Designing a nanobody against human proteasome assembly chaperone 3

Target sequence: MEDTPLVISKQKTEVVCGVPTQVVCTAFSSHILVVVTQFGKMGTLVSLEPSSVASDVSKPVLTTKVLLGQDEPLIHVFAKNLVAFVSQEAGNRAVLLAVAVKDKSMEGLKALREVIRVCQVW

Starting nanobody, numbered sequentially along the chain: EVQLVESGGGVVQPGRSLRLSCAASGFTISDDWMHWVRQAPGKGLEWIGNIFTDGSTAYNPSLKSLVTISRDDSTNTLYLQMNSLRAEDTAIYYCARNPLSRSGEVTVTRLYWGKGTLVTVSS

Modelled complex:
């Protein structure tokens, strides 16, 4: 009984650039799981991890890896722009991002970041 | 009522494999995201991985090659296959349900948890 975990998830569905988009954020001890998906699909899975050897621990370097899906430069840039603030605000915890969105425009990106902010669990 | 019951834990030798089960009732397991999470003695909760409604899986990168999550919709059961077990894999293993919402408003949920099953990796 005392070992039953308490983990909070926040989620919201919003129309982003004309497409219903679901955002779900869940915080675990070492990771924040962020899912940004159209119609429940996982899309591309990207790991964002802060460098433990950075000389300035308040501004760590984020390393991105594509774990599943196509590994293209655009997805790395998009992922960093989308959720780097999550890692920074969450005490430099790693972020695991599952992202399935078609429109990767700056307008879409800004809208998605705002939805992630209202789903803050960190 | 929603219930999650983990089973399959026990004492196993290093290097062996073990499959854990999570029997779900009160909801359809394929309608929600399901997670496996573990807690080693004196440590925080470690996310192992999850399965999405479409059957795709995501794993903690440090565990990716050692674990496989699957789901049997006909028995409403979630599985965790663990291979090449090490002493550091000793932990209480929990399955967890994250209920999905289509609400345009922010929905805050606690994940639903089972009571866990203990895995001890020891010679």
């Amino acid at each position: 009984m005392e070992d039953t975990p308490l983990v909070i998830s926040k989620q919201k569905t919003e129309v982003v650039c004309g497409v219903p988009t679901q955002v779900v954020c869940t915080a675990f001890s070492s990771h924040i799981l962020v899912v940004v998906t159209q119609f429940g699909k996982m899309g591309t899975l990207v790991s964002l991890e802060p460098s433990s050897v950075a000389s300035d621990v308040s501004k760590p370097v984020l390393t991105t890896k594509v774990l599943l899906g196509q590994d293209e430069p655009l997805i790395h840039v998009f992922a960093k722009n989308l959720v780097a603030f999550v890692s920074q605000e969450a005490g430099n915890r790693a972020v695991l991002l599952a992202v399935a969105v078609k429109d990767k425009s700056m307008e879409g990106l800004k809208a998605l970041r705002e939805v992630i902010r209202v789903c803050q669990v960190w | 009522e929603v219930q999650l019951v983990e089973s399959g834990g026990g004492v196993v030798q290093p290097g062996r494999s073990l499959r854990l089960s999570c029997a779900a009732s009160g909801f359809t397991i394929s309608d929600d995201w399901m997670h496996w999470v573990r807690q080693a003695p004196g440590k925080g909760l470690e996310w192992i991985g999850n399965i999405f409604t479409d059957g795709s899986t995501a794993y903690n990168p440090s565990l990716k090659s050692l674990v496989t999550i699957s789901r049997d919709d006909s028995t409403n059961t979630l599985y965790l296959q663990m291979n090449s077990l090490r002493a550091e894999d000793t932990a209480i293993y929990y399955c967890a349900r994250n209920p999905l919402s289509r609400s345009g408003e922010v929905t805050v949920t606690r994940l639903y948890w089972g009571k866990g099953t203990l895995v001890t990796v020891s010679s």

All structures and changes in binding described here were predicted by computation, and none was confirmed experimentally.

1. V108E, in the binder's CDR3, was computed to be slightly favorable. Val108 had rested against target Lys10, whereas glutamate reached target Ile8 as well. Its greater length and its negative charge near the lysine may both have helped. This candidate became the parent sequence.

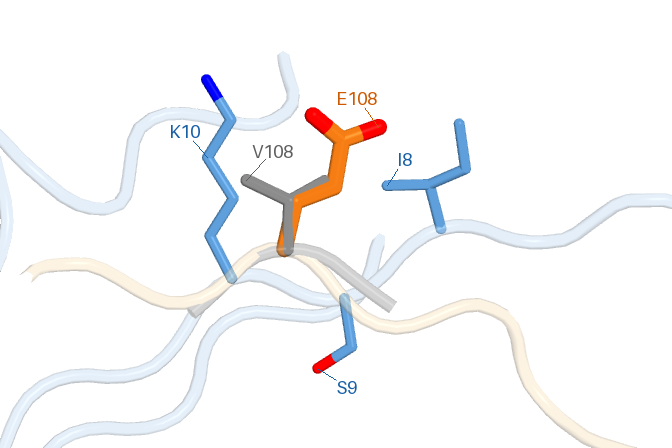
V108E beside target Ile8, Ser9 and Lys10, with the old side chain gray, the new one orange and target residues blue. The close-ups each come from a single predicted structure, whose polar contacts are dashed; the discussion ignores those that don't recur across predictions.

2. S101N, in CDR3, left predicted binding about the same, and the parent sequence stayed. Both residues lay against target Gln11 and made backbone hydrogen bonds to target Gln11 and Gln22, which need not depend on a particular side chain.

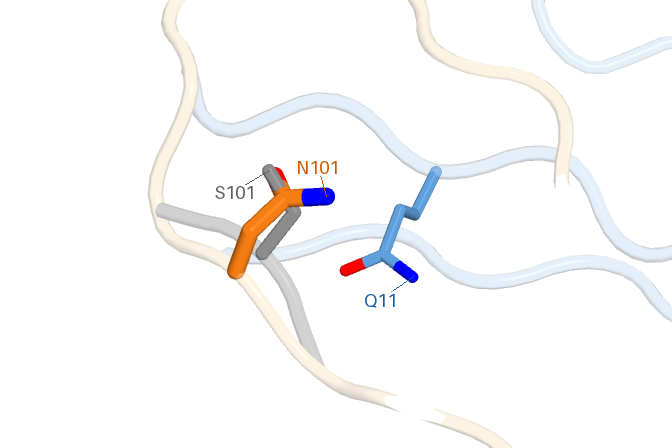
S101N beside target Gln11.

3. With T109S in CDR3, the modelled interface was no better or worse, so threonine was retained. The backbone pairing with target Ser9 survived, suggesting that threonine's extra methyl group added little.

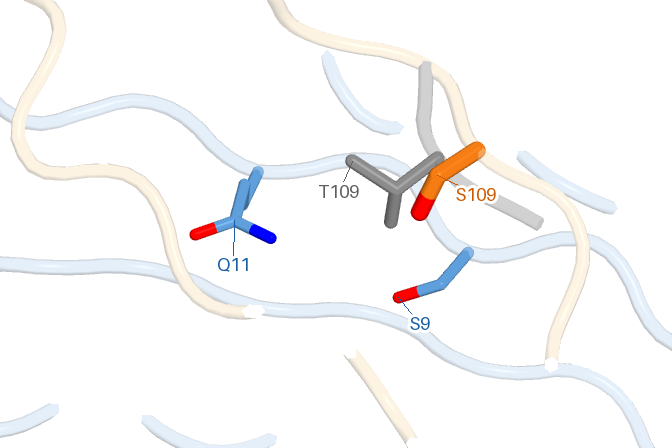
T109S with target Ser9 and Gln11.

4. The CDR3 pair E105D and L111V was expected to give a weaker binder and was dropped. Binder residue 105 only grazed the target in either form. Val111 kept leucine's backbone hydrogen bond and packing with target Val7 but no longer reached target Thr26. The shorter hydrophobic side chain was a plausible cause, although neither substitution was tested alone.

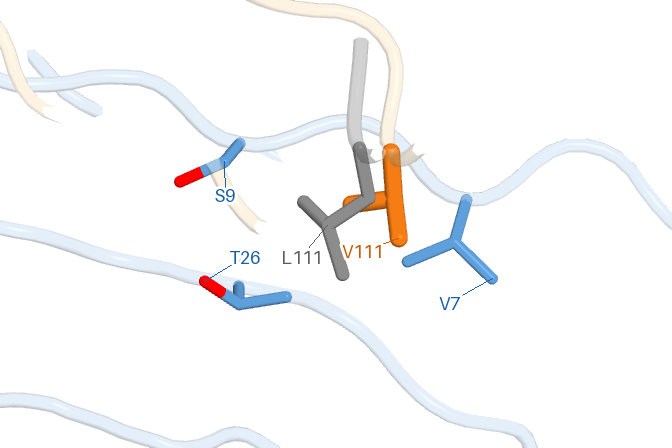
L111V with target Val7, Ser9 and Thr26.

5. T57Y, in CDR2, was computed to be neutral and was not adopted. Despite its large ring, tyrosine remained as marginal to target Met42 and Leu68 as threonine had been.

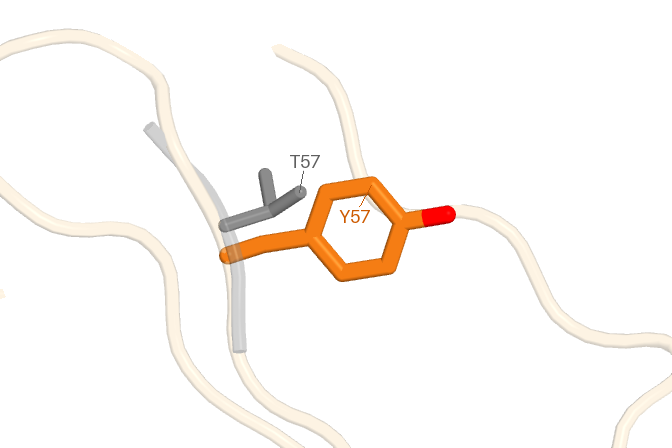
T57Y, with no target residue near enough to be drawn.

6. Predicted binding hardly moved with R102Y in CDR3, and the parent sequence stood. Arginine had skimmed target Thr13, while tyrosine settled against target Gln22. A new contact alone was thus no guarantee of improvement.

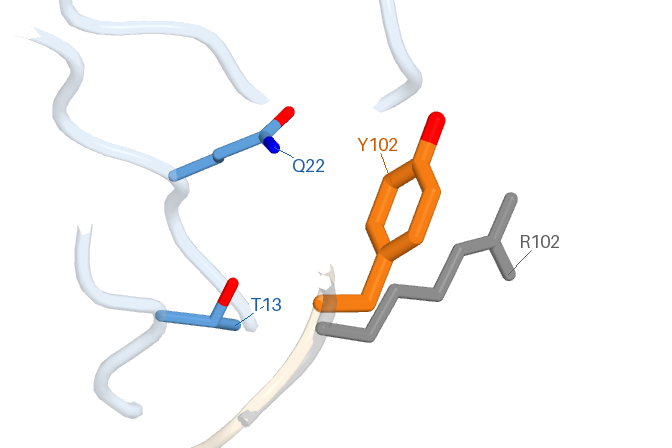
R102Y near target Thr13 and Gln22.

7. The modelled interface deteriorated with V106H in CDR3, which was discarded. Valine had sat among target Lys10, Lys12 and Val118. Histidine gained a hydrogen bond to the Val118 backbone but lost Lys10, and nearby binder residues Ser101 and Ser103 each lost a backbone hydrogen bond while Gly104 gained one. The bulkier, more polar ring probably disturbed the seating of the loop.

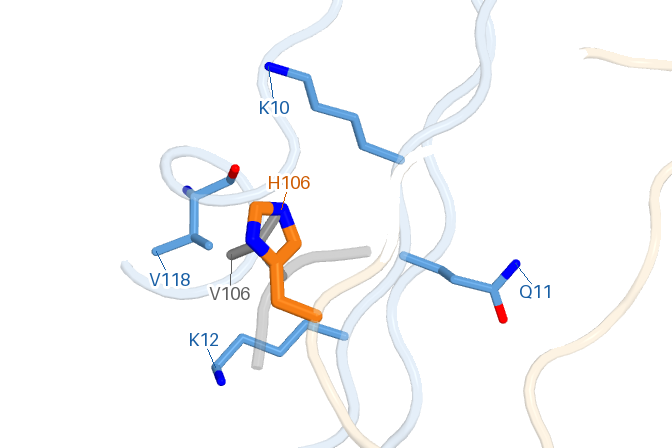
V106H among target Lys10, Gln11, Lys12 and Val118.

8. Combining S101N with T107E in CDR3 was computed to be unfavorable, and neither was kept. Glu107 preserved the backbone pairing with target Gln11, but binder residue 101 lost its packing there and its hydrogen bond to target Gln22. Because S101N alone had been neutral, the likely cause was glutamate or the combination. Threonine, branched at its beta carbon, may better suit an extended backbone.

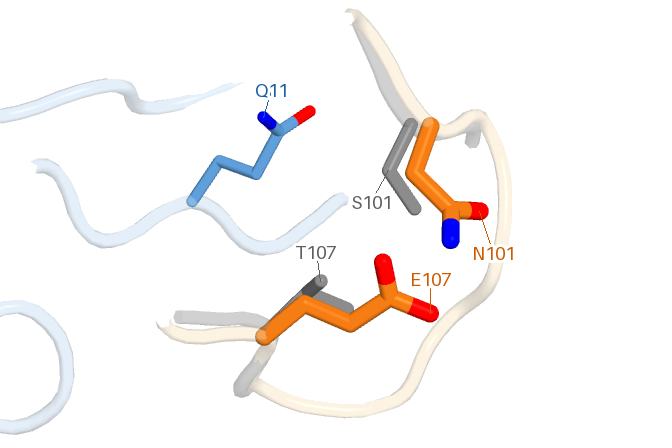
S101N and T107E around target Gln11.

9. The candidate carrying W33F in CDR1 and T57I in CDR2 was expected to be a stronger binder and became the parent sequence. Phenylalanine covered target Val24 and Val35 as tryptophan had, and binder residue 57 stayed peripheral. Elsewhere, binder Trp47 gained contact with target His31 and Leu33, and binder Phe52 with target Ala98. A smaller ring may have let this hydrophobic face settle closer, but the contacts at the substituted positions did not explain the gain, and neither substitution could be credited alone.

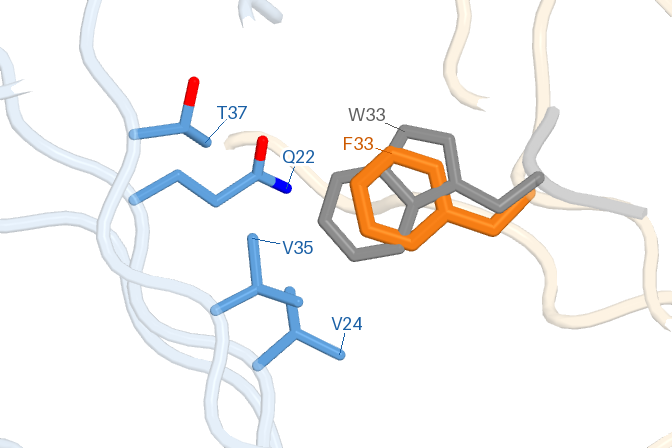
W33F with target Gln22, Val24, Val35 and Thr37.

10. D54W, in CDR2, slightly improved the modelled interface and was carried forward. Aspartate had scarcely met the target loop from Gly40 to Met42, whereas tryptophan lay against target Thr37. Its broad ring probably buried more surface, although neighboring contacts were both gained and lost.

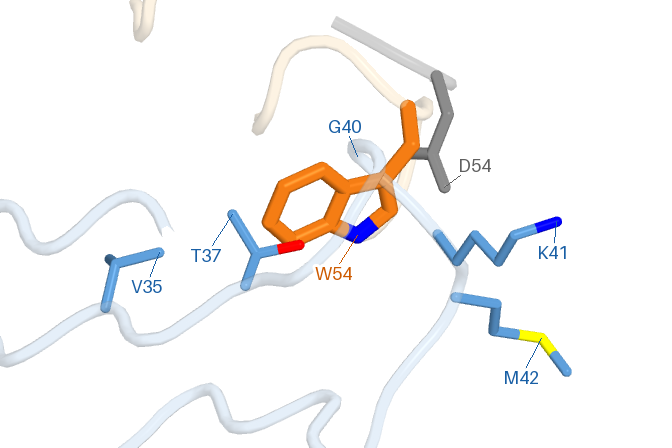
D54W with target Val35, Thr37 and the Gly40 to Met42 loop.

11. Two reversions, W54D and E108V, together made no appreciable difference to predicted binding, so the parent sequence kept Trp54 and Glu108. Binder residue 54 exchanged target Thr37 for Lys41, and residue 108 lost target Ile8. Aspartate beside a lysine may have offered some compensation. The result also cautioned against making much of the two earlier slight gains.

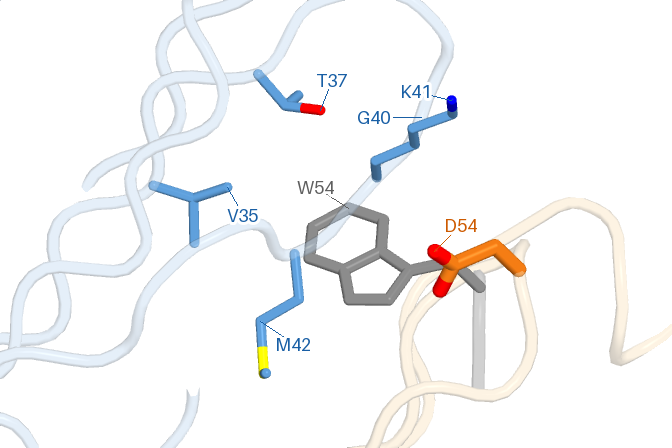
W54D with target Val35, Thr37 and the Gly40 to Met42 loop.

12. T107H with L111M, both in CDR3, was computed to be probably unfavorable and was set aside. Histidine kept the backbone pairing with target Gln11 and added packing against it. Methionine still touched target Val7 but lost the backbone hydrogen bond to it. Loosening that end of the paired strand could explain the result, though histidine might also have contributed.

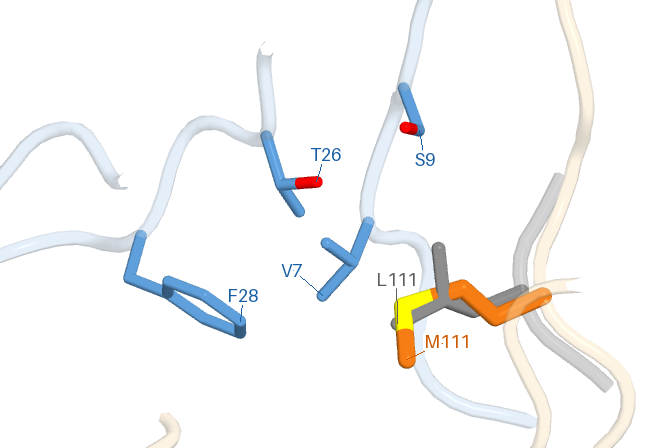
L111M with target Val7, Ser9, Thr26 and Phe28.

13. The E105T candidate was expected to bind about as well as the parent sequence and did not replace it. Either side chain at this CDR3 position only brushed target Gln11 and Lys12, so the negative charge appeared dispensable.

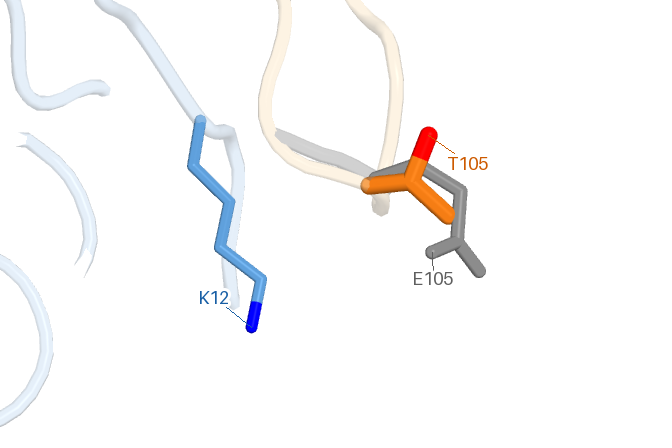
E105T near target Lys12.

14. The modelled interface improved with A58I in CDR2 and R102Q in CDR3, and both entered the parent sequence. Alanine had touched only target Leu45, while isoleucine spanned target Leu33 and Leu45. Gln102, like arginine, made little contact. Better filling of a hydrophobic patch was the likelier explanation, although the two substitutions were not separated.

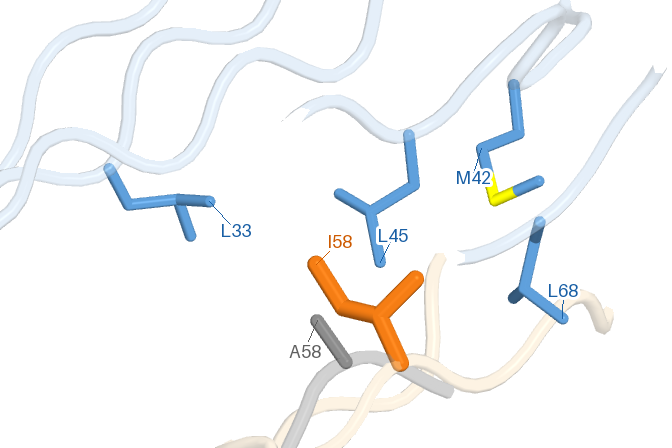
A58I among target Leu33, Met42, Leu45 and Leu68.

15. I58A together with T107V was expected to give a slightly weaker binder, and the parent sequence was retained. Alanine gave up target Leu33, while Val107 maintained the backbone pairing with target Gln11. This was consistent with a benefit from isoleucine, but the accompanying substitution prevented a clean test.

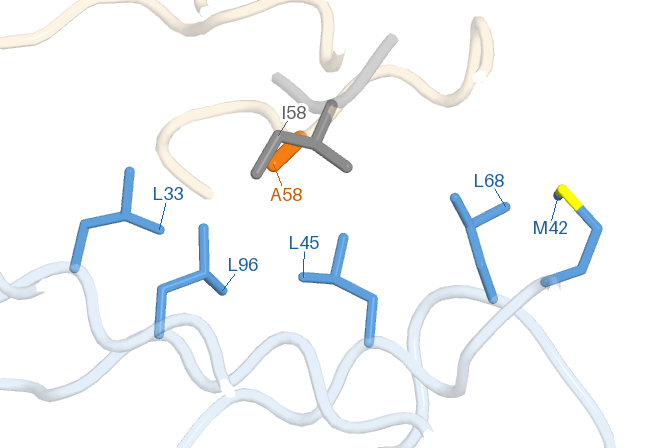
I58A among target Leu33, Met42, Leu45, Leu68 and Leu96.

Candidate 14 was the best overall and was expected to be a far stronger binder than the starting nanobody. It carried W33F, D54W, T57I, A58I, R102Q and V108E, and its interface was modelled with confidence.

Final sequence: EVQLVESGGGVVQPGRSLRLSCAASGFTISDDFMHWVRQAPGKGLEWIGNIFTWGSIIYNPSLKSLVTISRDDSTNTLYLQMNSLRAEDTAIYYCARNPLSQSGEVTETRLYWGKGTLVTVSS

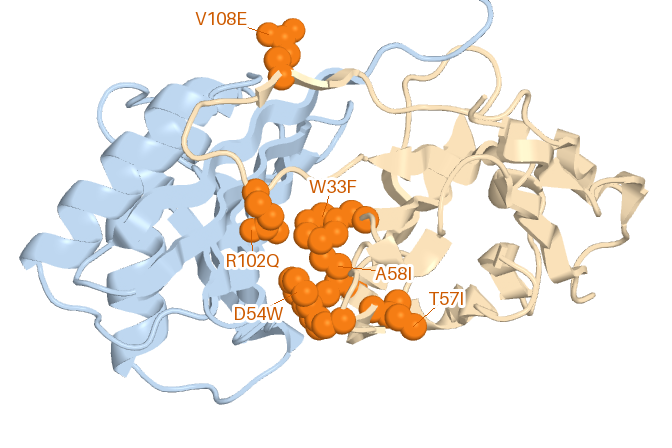
The final complex, with the target pale blue, the binder pale orange and side chains that differ from the start as orange spheres.

The predictions favored a binder whose CDR3 ran along the target strand from Val7 to Thr13, with binder residues 103, 107, 109 and 111 pairing backbone to backbone. The preferred side chains along this stretch were a compact valine at 106, threonine at 107 and a leucine at 111 long enough to reach target Thr26. Glutamate at 108, beside target Lys10, offered at most a small advantage.

They also favored hydrophobic cover for the face of the target's sheet. Binder Phe33 lay on target Val24 and Val35, binder Phe52 on target Val35 and Met42, and binder Ile58 on target Leu33 and Leu45, with binder Trp54 a modest addition near target Thr37. The binder's framework took part too, through Trp47 on target Phe28 and Leu96, and through Leu45, Tyr94 and Trp113 on target Pro5, although these positions were never varied.

Single substitutions at binder positions 57, 101, 102, 105 and 109 made little predicted difference. The predictions argued against histidine at 106 and glutamate at 107 alongside Asn101 and, less firmly because the evidence came only from paired substitutions, against other replacements of Thr107, replacing Leu111 or shrinking Ile58.